Side-chain replacements in a minibinder against ribosomal RNA small subunit methyltransferase A

Target, from the Bacteroidota/Chlorobiota group: MIKSKKKFGQHFLKDLSIAKIIVQEFDSKHEILEIGPGDGVLTNFLVKQKFDKIVAIDIDNRSIEYLKTKKRFSKIHLINNDILKIDFSNLFKDHFSIIGNLPYNISSQILFKILEYRDRISLVVIMLQKEVADRIISSSHSKKYGILSVLIQTFFEVRKIVDVESKSFDPPPKVQSSVIKLIRNDVLNIGVEFSFFKTVVKSSFQRRRKILRNALKNLNLQDKFHHDIFSKRAEELSSDDFIWLSKYLKN

Starting binder, 87 residues: DEVDLDDEFDLASFQQIMNVAAFLWWDRGGDPGDMREFAYEFLEEHDEDVSEHTADRVIRYMRRYAEIFDRFESLSSREIARLLLAR

In silico complex, binder last:
Amino acid sequence: MIKSKKKFGQHFLKDLSIAKIIVQEFDSKHEILEIGPGDGVLTNFLVKQKFDKIVAIDIDNRSIEYLKTKKRFSKIHLINNDILKIDFSNLFKDHFSIIGNLPYNISSQILFKILEYRDRISLVVIMLQKEVADRIISSSHSKKYGILSVLIQTFFEVRKIVDVESKSFDPPPKVQSSVIKLIRNDVLNIGVEFSFFKTVVKSSFQRRRKILRNALKNLNLQDKFHHDIFSKRAEELSSDDFIWLSKYLKN
Amino acid sequence: DEVDLDDEFDLASFQQIMNVAAFLWWDRGGDPGDMREFAYEFLEEHDEDVSEHTADRVIRYMRRYAEIFDRFESLSSREIARLLLAR
Repeated sequence: MIKSKKKFGQHFLKDLSIAKIIVQEFDSKHEILEIGPGDGVLTNFLVKQKFDKIVAIDIDNRSIEYLKTKKRFSKIHLINNDILKIDFSNLFKDHFSIIGNLPYNISSQILFKILEYRDRISLVVIMLQKEVADRIISSSHSKKYGILSVLIQTFFEVRKIVDVESKSFDPPPKVQSSVIKLIRNDVLNIGVEFSFFKTVVKSSFQRRRKILRNALKNLNLQDKFHHDIFSKRAEELSSDDFIWLSKYLKN
Repeated sequence: DEVDLDDEFDLASFQQIMNVAAFLWWDRGGDPGDMREFAYEFLEEHDEDVSEHTADRVIRYMRRYAEIFDRFESLSSREIARLLLAR
């Protein structure tokens, strides 16, 4: 049994019913990436499914070496590396899915990486801090609705699957956890560069208490600010509204 | 730096708290004017030491997070991760 190291953000899931729930969310037999397999709790359920390819990446070499000793994991492509540094493009032939009990010290960074690879990702089912999860799944007009809510929801349908108590982990994290599911939607092209879309969304929320006419004045596009949308605040706009707004501002 | 096993664990655990705090603050807009209030409220909600010293540590991390994310639209995920690891 592997002892956790705090510097790796390790909270090993010990509740097998939660592990089963997570794996059962995958009904497609795609290639799949497991982030942070740890001692193999999710991995045990994964190998019972008929995935075309399983890649598991962990920064802790002890986890990788432990998993290599298990005959049942012999067909898994096990990699000891930093998930944030590795290039996903070369690991999979085409599209892939993501599963993981995320290292909590890098949850937001992993979400940014998911956004970057969105055109290759079909489905994500991950466990992370409840407070981060709540931002991802929040709707417009909610206090928790923010920049990442818009960015993720533009490309993924988001669902909360289950909240998980700290006692389900060893060691227990200081915060509650949630399992969320991100399902790639059919948005391929938003009609503007993603960098410009990010600028519009970020600028809108940085002046959250102001209407968009004021919040977006730094873009120097004031001659376009006569539309009714500019009398709204960022929190009132859905992902679709931000797509429309970004196209309107670019054109 | 003097190294104590408990000190090493305490630092890593607190870094998780700082990362969550910085993300939640930035994601809602990252307004510098509410940074200190956010840090105190966050520490209180998470049963952490609510002292000026501890809050200043959270605020320093939030400020670093904001500096990196001021360039958010031009940075790749790999660049963001690299800059956050550099401290």

The binder's first helix lay across the target from Lys6 and Lys174 to Arg135 and the Gly146–Leu148 segment. Its third and fourth helices met a surface including target Phe112, Lys198 and Lys202. All structures and binding effects were computed, not measured, and may be mistaken. Each mutant was compared with the parent sequence, the best design at that point.

The first mutant was Ile17Phe/Phe72Ile/Glu73Lys. Ile17 had rested on target Lys174, Phe72 on Phe112, Leu151, Lys198 and Lys202, and Glu73 had formed a salt bridge with Lys202. It ranked lower. The pose shifted, Phe17 only grazed Lys174, and positions 72 and 73 disengaged. A smaller hydrophobe and a positive charge probably suited this lysine-bearing patch poorly.

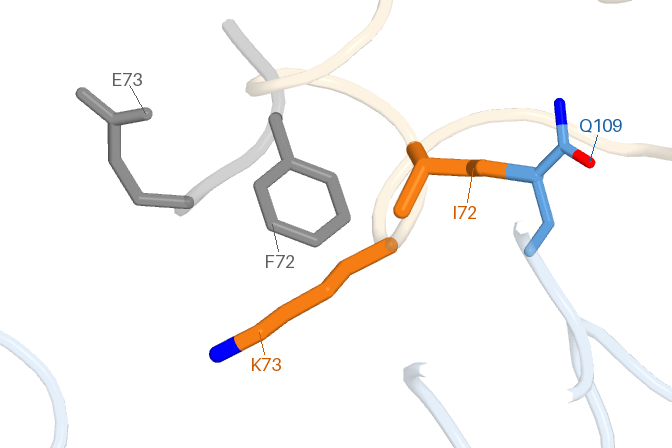
Phe72Ile and Glu73Lys near target Gln109, with the old binder superposed on the new pose; old side chains are gray, new ones orange and target residues blue. Throughout, dashed lines are the polar contacts of just the one model drawn; a bond that most other predictions lack is treated as absent in the text.

In Val20Leu/His46Gln/Ser74Gly, the valine had touched target Gln129, the histidine had hydrogen-bonded to Glu131, and the serine had no stable partner. Predicted binding was improved, and this became the parent sequence. Leu20 stayed on Gln129, Gln46 brushed Val175 and Gly74 remained free. In a shifted pose, binder Arg28 reached target Arg208 and Asp70 paired with Lys202. The longer leucine may have filled its site better, but no replacement was tested alone.

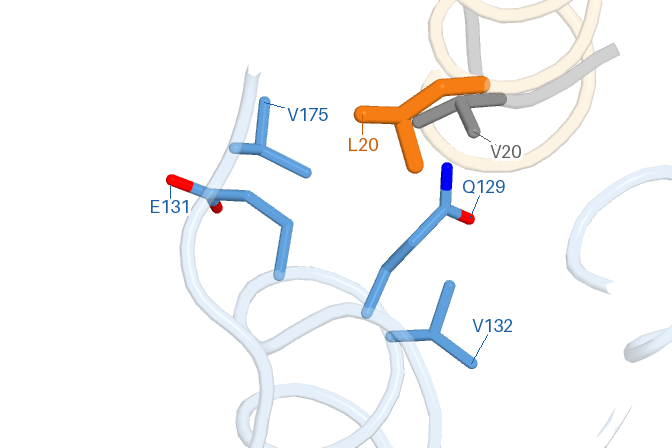
Val20Leu beside target Gln129, Glu131, Val132 and Val175.

Asp27Thr/Ser77Lys changed two polar residues. Asp27 had formed a salt bridge with target Arg135 and hydrogen bonds to the backbone of Ile147 and Leu148, while Ser77 now bonded to target Asp82. The mutant ranked far lower, and no reliable pose emerged. Neutral, branched threonine presumably could not stand in for the carboxylate, though the long lysine may also have interfered.

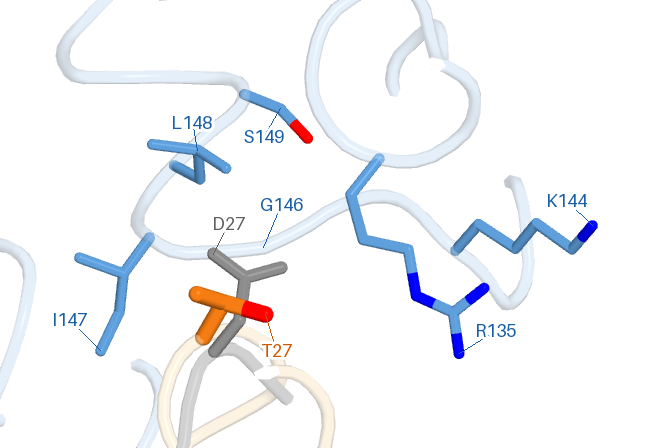
Asp27Thr near target Arg135, Gly146, Ile147 and Leu148.

Leu24Ser/Asp27Ser altered the same aspartate and a leucine that lay against target Glu131 and Arg135, its backbone bonded to the arginine. Predicted binding was greatly reduced. The pose moved, and Ser24 kept both neighbors but lost the bond. Ser27 retained only the main-chain link to Ile147, suggesting that serine could neither balance Arg135 nor satisfy the adjacent backbone.

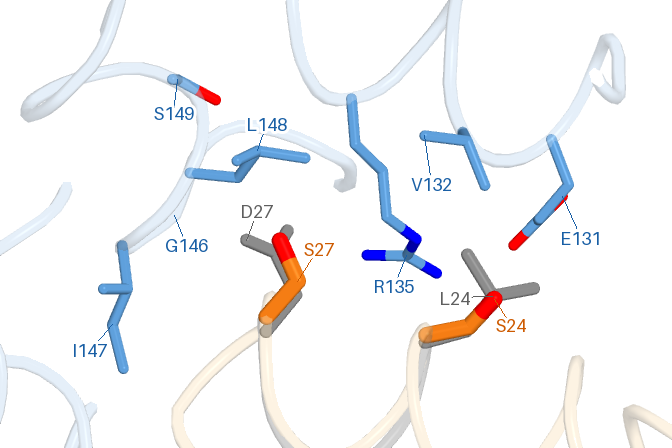
Leu24Ser and Asp27Ser near target Glu131, Arg135 and Ile147.

Leu24Ser was next combined with Asp70Gln, at the aspartate paired with target Lys202. This mutant ranked lower. Ser24 scarcely reached Glu131 or Arg135, and Gln70 hardly met Lys202, so lost packing and lost charge were both plausible causes. The milder decline hinted that Asp27Ser had contributed to the previous one.

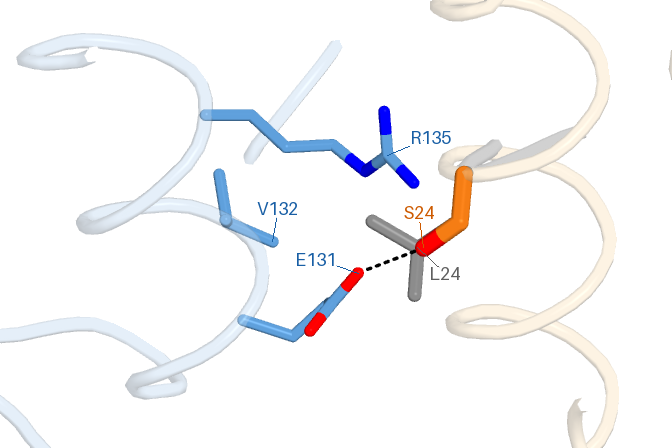
Leu24Ser beside target Glu131, Val132 and Arg135.

Leu20Tyr/Asp27Tyr/Gly74Glu replaced the leucine on target Gln129, the aspartate at Arg135 and a free loop glycine. Predicted binding was sharply reduced. No dependable complex was modelled. Tyrosine was probably too bulky for the aspartate's place, although the other replacements could have added to the effect.

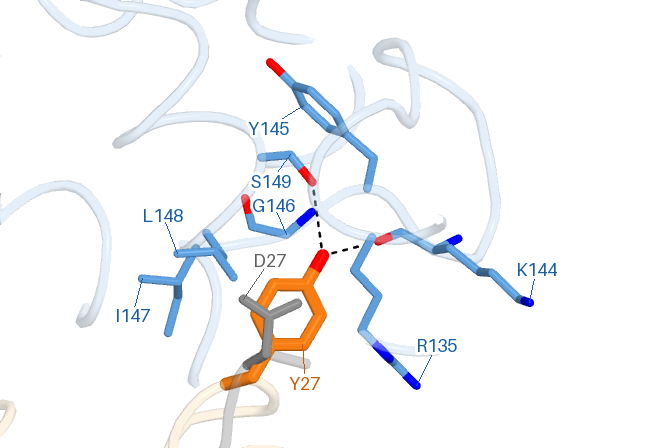
Asp27Tyr near target Arg135 and the Lys144–Ser149 segment.

Asp6Asn/Leu20Met/Asp27Ser involved the same leucine and aspartate, along with binder Asp6, which had no lasting contact. It ranked far below the parent sequence. Asn6 stayed free and Met20 touched both target Gln129 and Val175, but Ser27 again held only the main-chain bond to Ile147. With Leu24 present this time, loss of the carboxylate was the likeliest explanation.

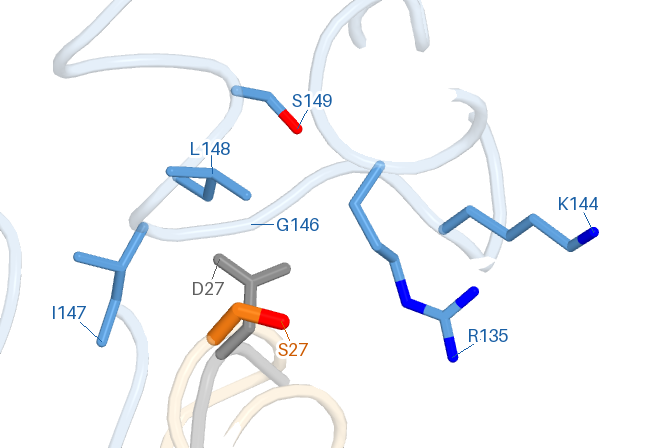
Asp27Ser near target Arg135, Gly146, Ile147 and Leu148.

In Gly29Leu/Phe38Asp/Ile80His, the glycine had skimmed target Ile147, Phe205 and Gln206, the phenylalanine lay outside the interface, and the isoleucine had rested on Gln109. A large reduction in predicted binding followed, leaving no trustworthy pose. Leucine may have strained the turn after the first helix, or aspartate may have disturbed the binder's core; the effects could not be separated.

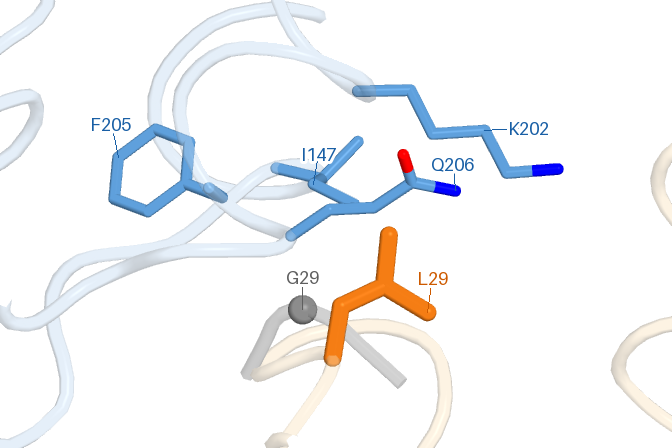
Gly29Leu near target Ile147, Lys202, Phe205 and Gln206.

Phe38Ile/Phe72Gln replaced that same phenylalanine and another, which now leaned on target Gln109. The mutant ranked lower. Neither new residue held a target contact, and binder Leu24 lost its bond to Arg135. Glutamine probably lacked the ring's packing surface, though an internal effect of Ile38 was possible.

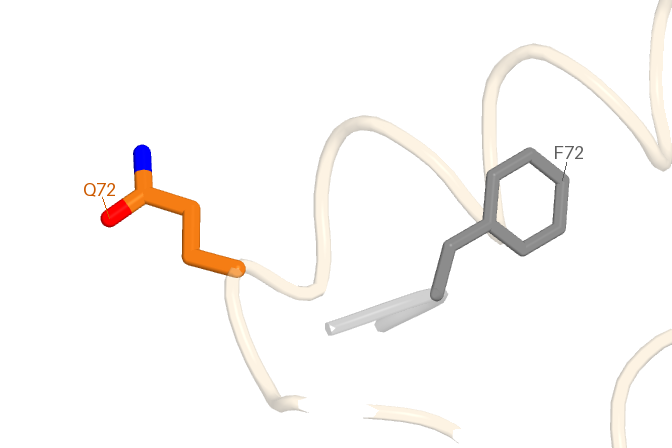
Phe72Gln, with the old binder superposed on the new pose and no target residue close enough to draw.

Asp6Pro/Ser76Ala changed the uncontacted aspartate and a loop serine lying against target Lys85. Predicted binding was much reduced. Pro6 made no contact, Ala76 only brushed target Asp82 and Leu84, and binder Ser77 lost its bonds to Asp82. Ser76 may have organized the start of the fourth helix, or proline may have distorted the first.

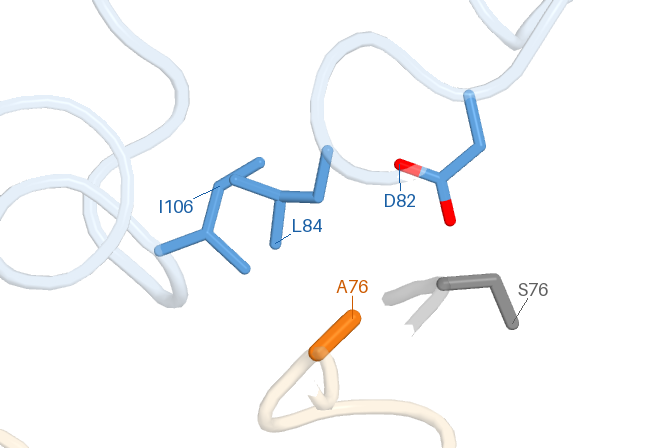
Ser76Ala near target Asp82, Leu84 and Ile106, with the old binder superposed on the new pose.

Leu20Glu/Leu24Phe exchanged the leucines on target Gln129 and on Glu131 and Arg135. It ranked below the parent sequence. Glu20 hydrogen-bonded to Gln129 and Phe24 additionally reached Val132, but the pose shifted and binder Asp27 lost its salt bridge to Arg135. The new contacts apparently did not compensate.

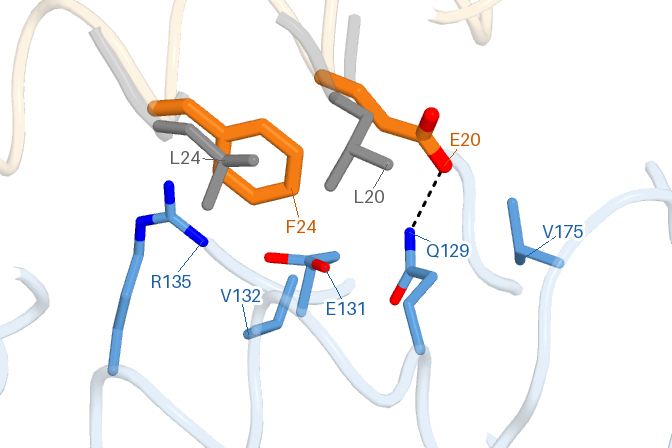
Leu20Glu and Leu24Phe near target Gln129, Glu131, Val132 and Arg135.

In Ala12Tyr/Phe72Leu, the alanine had lightly touched target Lys6 and the phenylalanine had covered Gln109. Predicted binding was reduced. Tyr12 lay against target Lys6 and Lys7, whereas Leu72 hardly reached Gln109. As with isoleucine and glutamine, the missing ring at position 72 was a plausible cause.

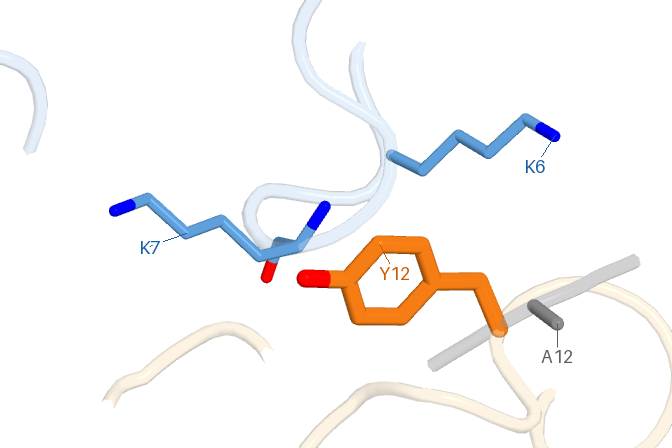
Ala12Tyr beside target Lys6 and Lys7.

Asn19Phe/Asp31Phe/Glu73Arg replaced an asparagine bonded to the backbone of target Asn105, an aspartate grazing Gln206, and a glutamate near the like-charged Glu116. The combination ranked lower. Phe19 met Tyr104, Asn105 and Ser108, while Phe31 and Arg73 made only glancing contacts. Hydrogen bonds from binder residues 19 and 65 disappeared, perhaps outweighing any relief of repulsion.

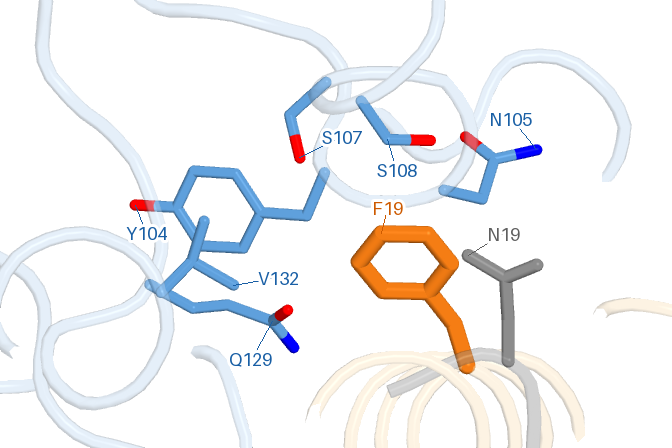
Asn19Phe near target Tyr104, Asn105 and Ser108.

Asn19Arg/Leu24Gln again changed the partner of target Asn105, together with the leucine at Glu131 and Arg135. Here predicted binding was strongly reduced. Arg19 preserved the bond to Asn105, and Gln24 bonded to Glu131 but no longer to Arg135. Binder Trp26 and Phe72 left target Lys202 and Gln109, respectively. These changes did not readily explain so large a decline.

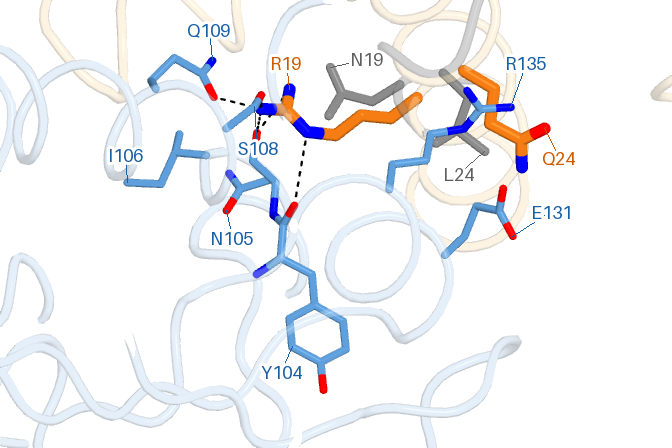
Asn19Arg and Leu24Gln near target Asn105, Glu131 and Arg135.

In Ser13Ala/Phe69Glu, the serine had touched target Lys174 and the phenylalanine had lain on Phe112. The mutant ranked higher and became the parent sequence. Ala13 had no stable contact, while Glu69 formed salt bridges with Lys198 and Lys202. Charge complementarity probably outweighed the lost aromatic contact, although alanine could also have stabilized the first helix.

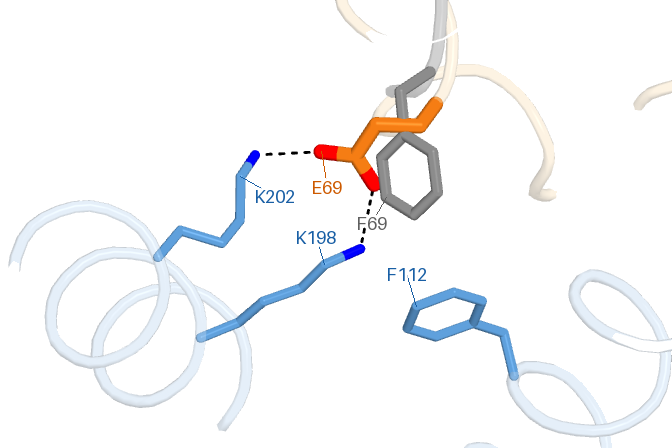
Phe69Glu near target Phe112, Lys198 and Lys202.

Ala12Asp/Asn19Phe replaced the alanine against target Lys6 and the asparagine bonded to Asn105. Predicted binding was reduced. Asp12 failed to engage the lysine, Phe19 turned to Gln109, and binder Glu69 and Asp70 lost their salt bridges to Lys198. As in the earlier Phe19 mutant, binder Tyr65 lost its bond to Ser108, suggesting that the ring disturbed this polar patch.

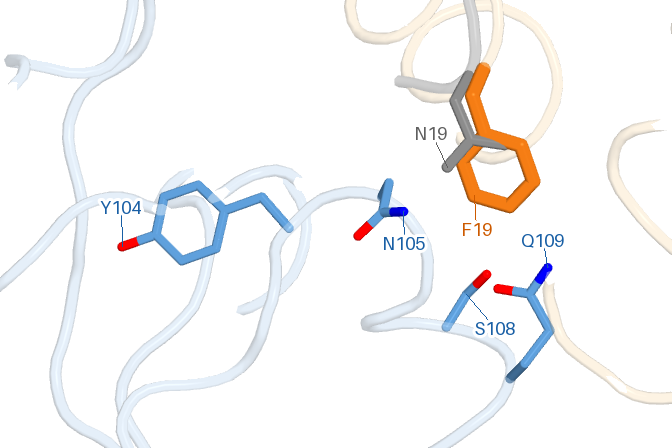
Asn19Phe near target Tyr104, Asn105, Ser108 and Gln109.

The best design carried Val20Leu/His46Gln/Ser74Gly and Ser13Ala/Phe69Glu. It ranked above the starting binder, and its interface was predicted with confidence.

Final binder: DEVDLDDEFDLAAFQQIMNLAAFLWWDRGGDPGDMREFAYEFLEEQDEDVSEHTADRVIRYMRRYAEIEDRFEGLSSREIARLLLAR

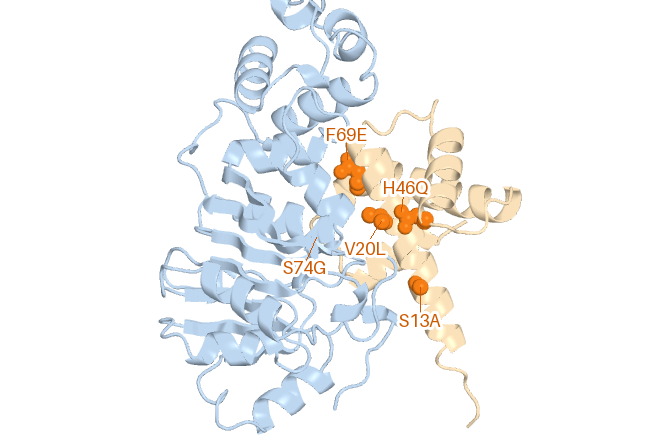
The final complex, with the target pale blue, the binder pale orange and side chains differing from the start as orange spheres.

The predictions most consistently favored aspartate at binder position 27, facing target Arg135 and the Ile147–Leu148 backbone; every mutant lacking it ranked far lower, although it was never replaced alone. Leucines at 20 and 24 were preferred beside it. Phe23 and Trp26, never varied, supplied aromatic packing on target Val132, Leu148, Phe112 and Ile147. Elsewhere, the predictions favored acidic residues at 69 and 70 opposite target Lys198 and Lys202, phenylalanine at 72 on Gln109, asparagine at 19 for the Asn105 backbone, and serines at 76 and 77 near Lys85 and Asp82. With the caution that replacements came in groups, they argued against neutral residues at 27, polar or aromatic residues at 24, bulk at 19 or 29, smaller side chains at 72, and new contacts gained at the cost of existing salt bridges and hydrogen bonds.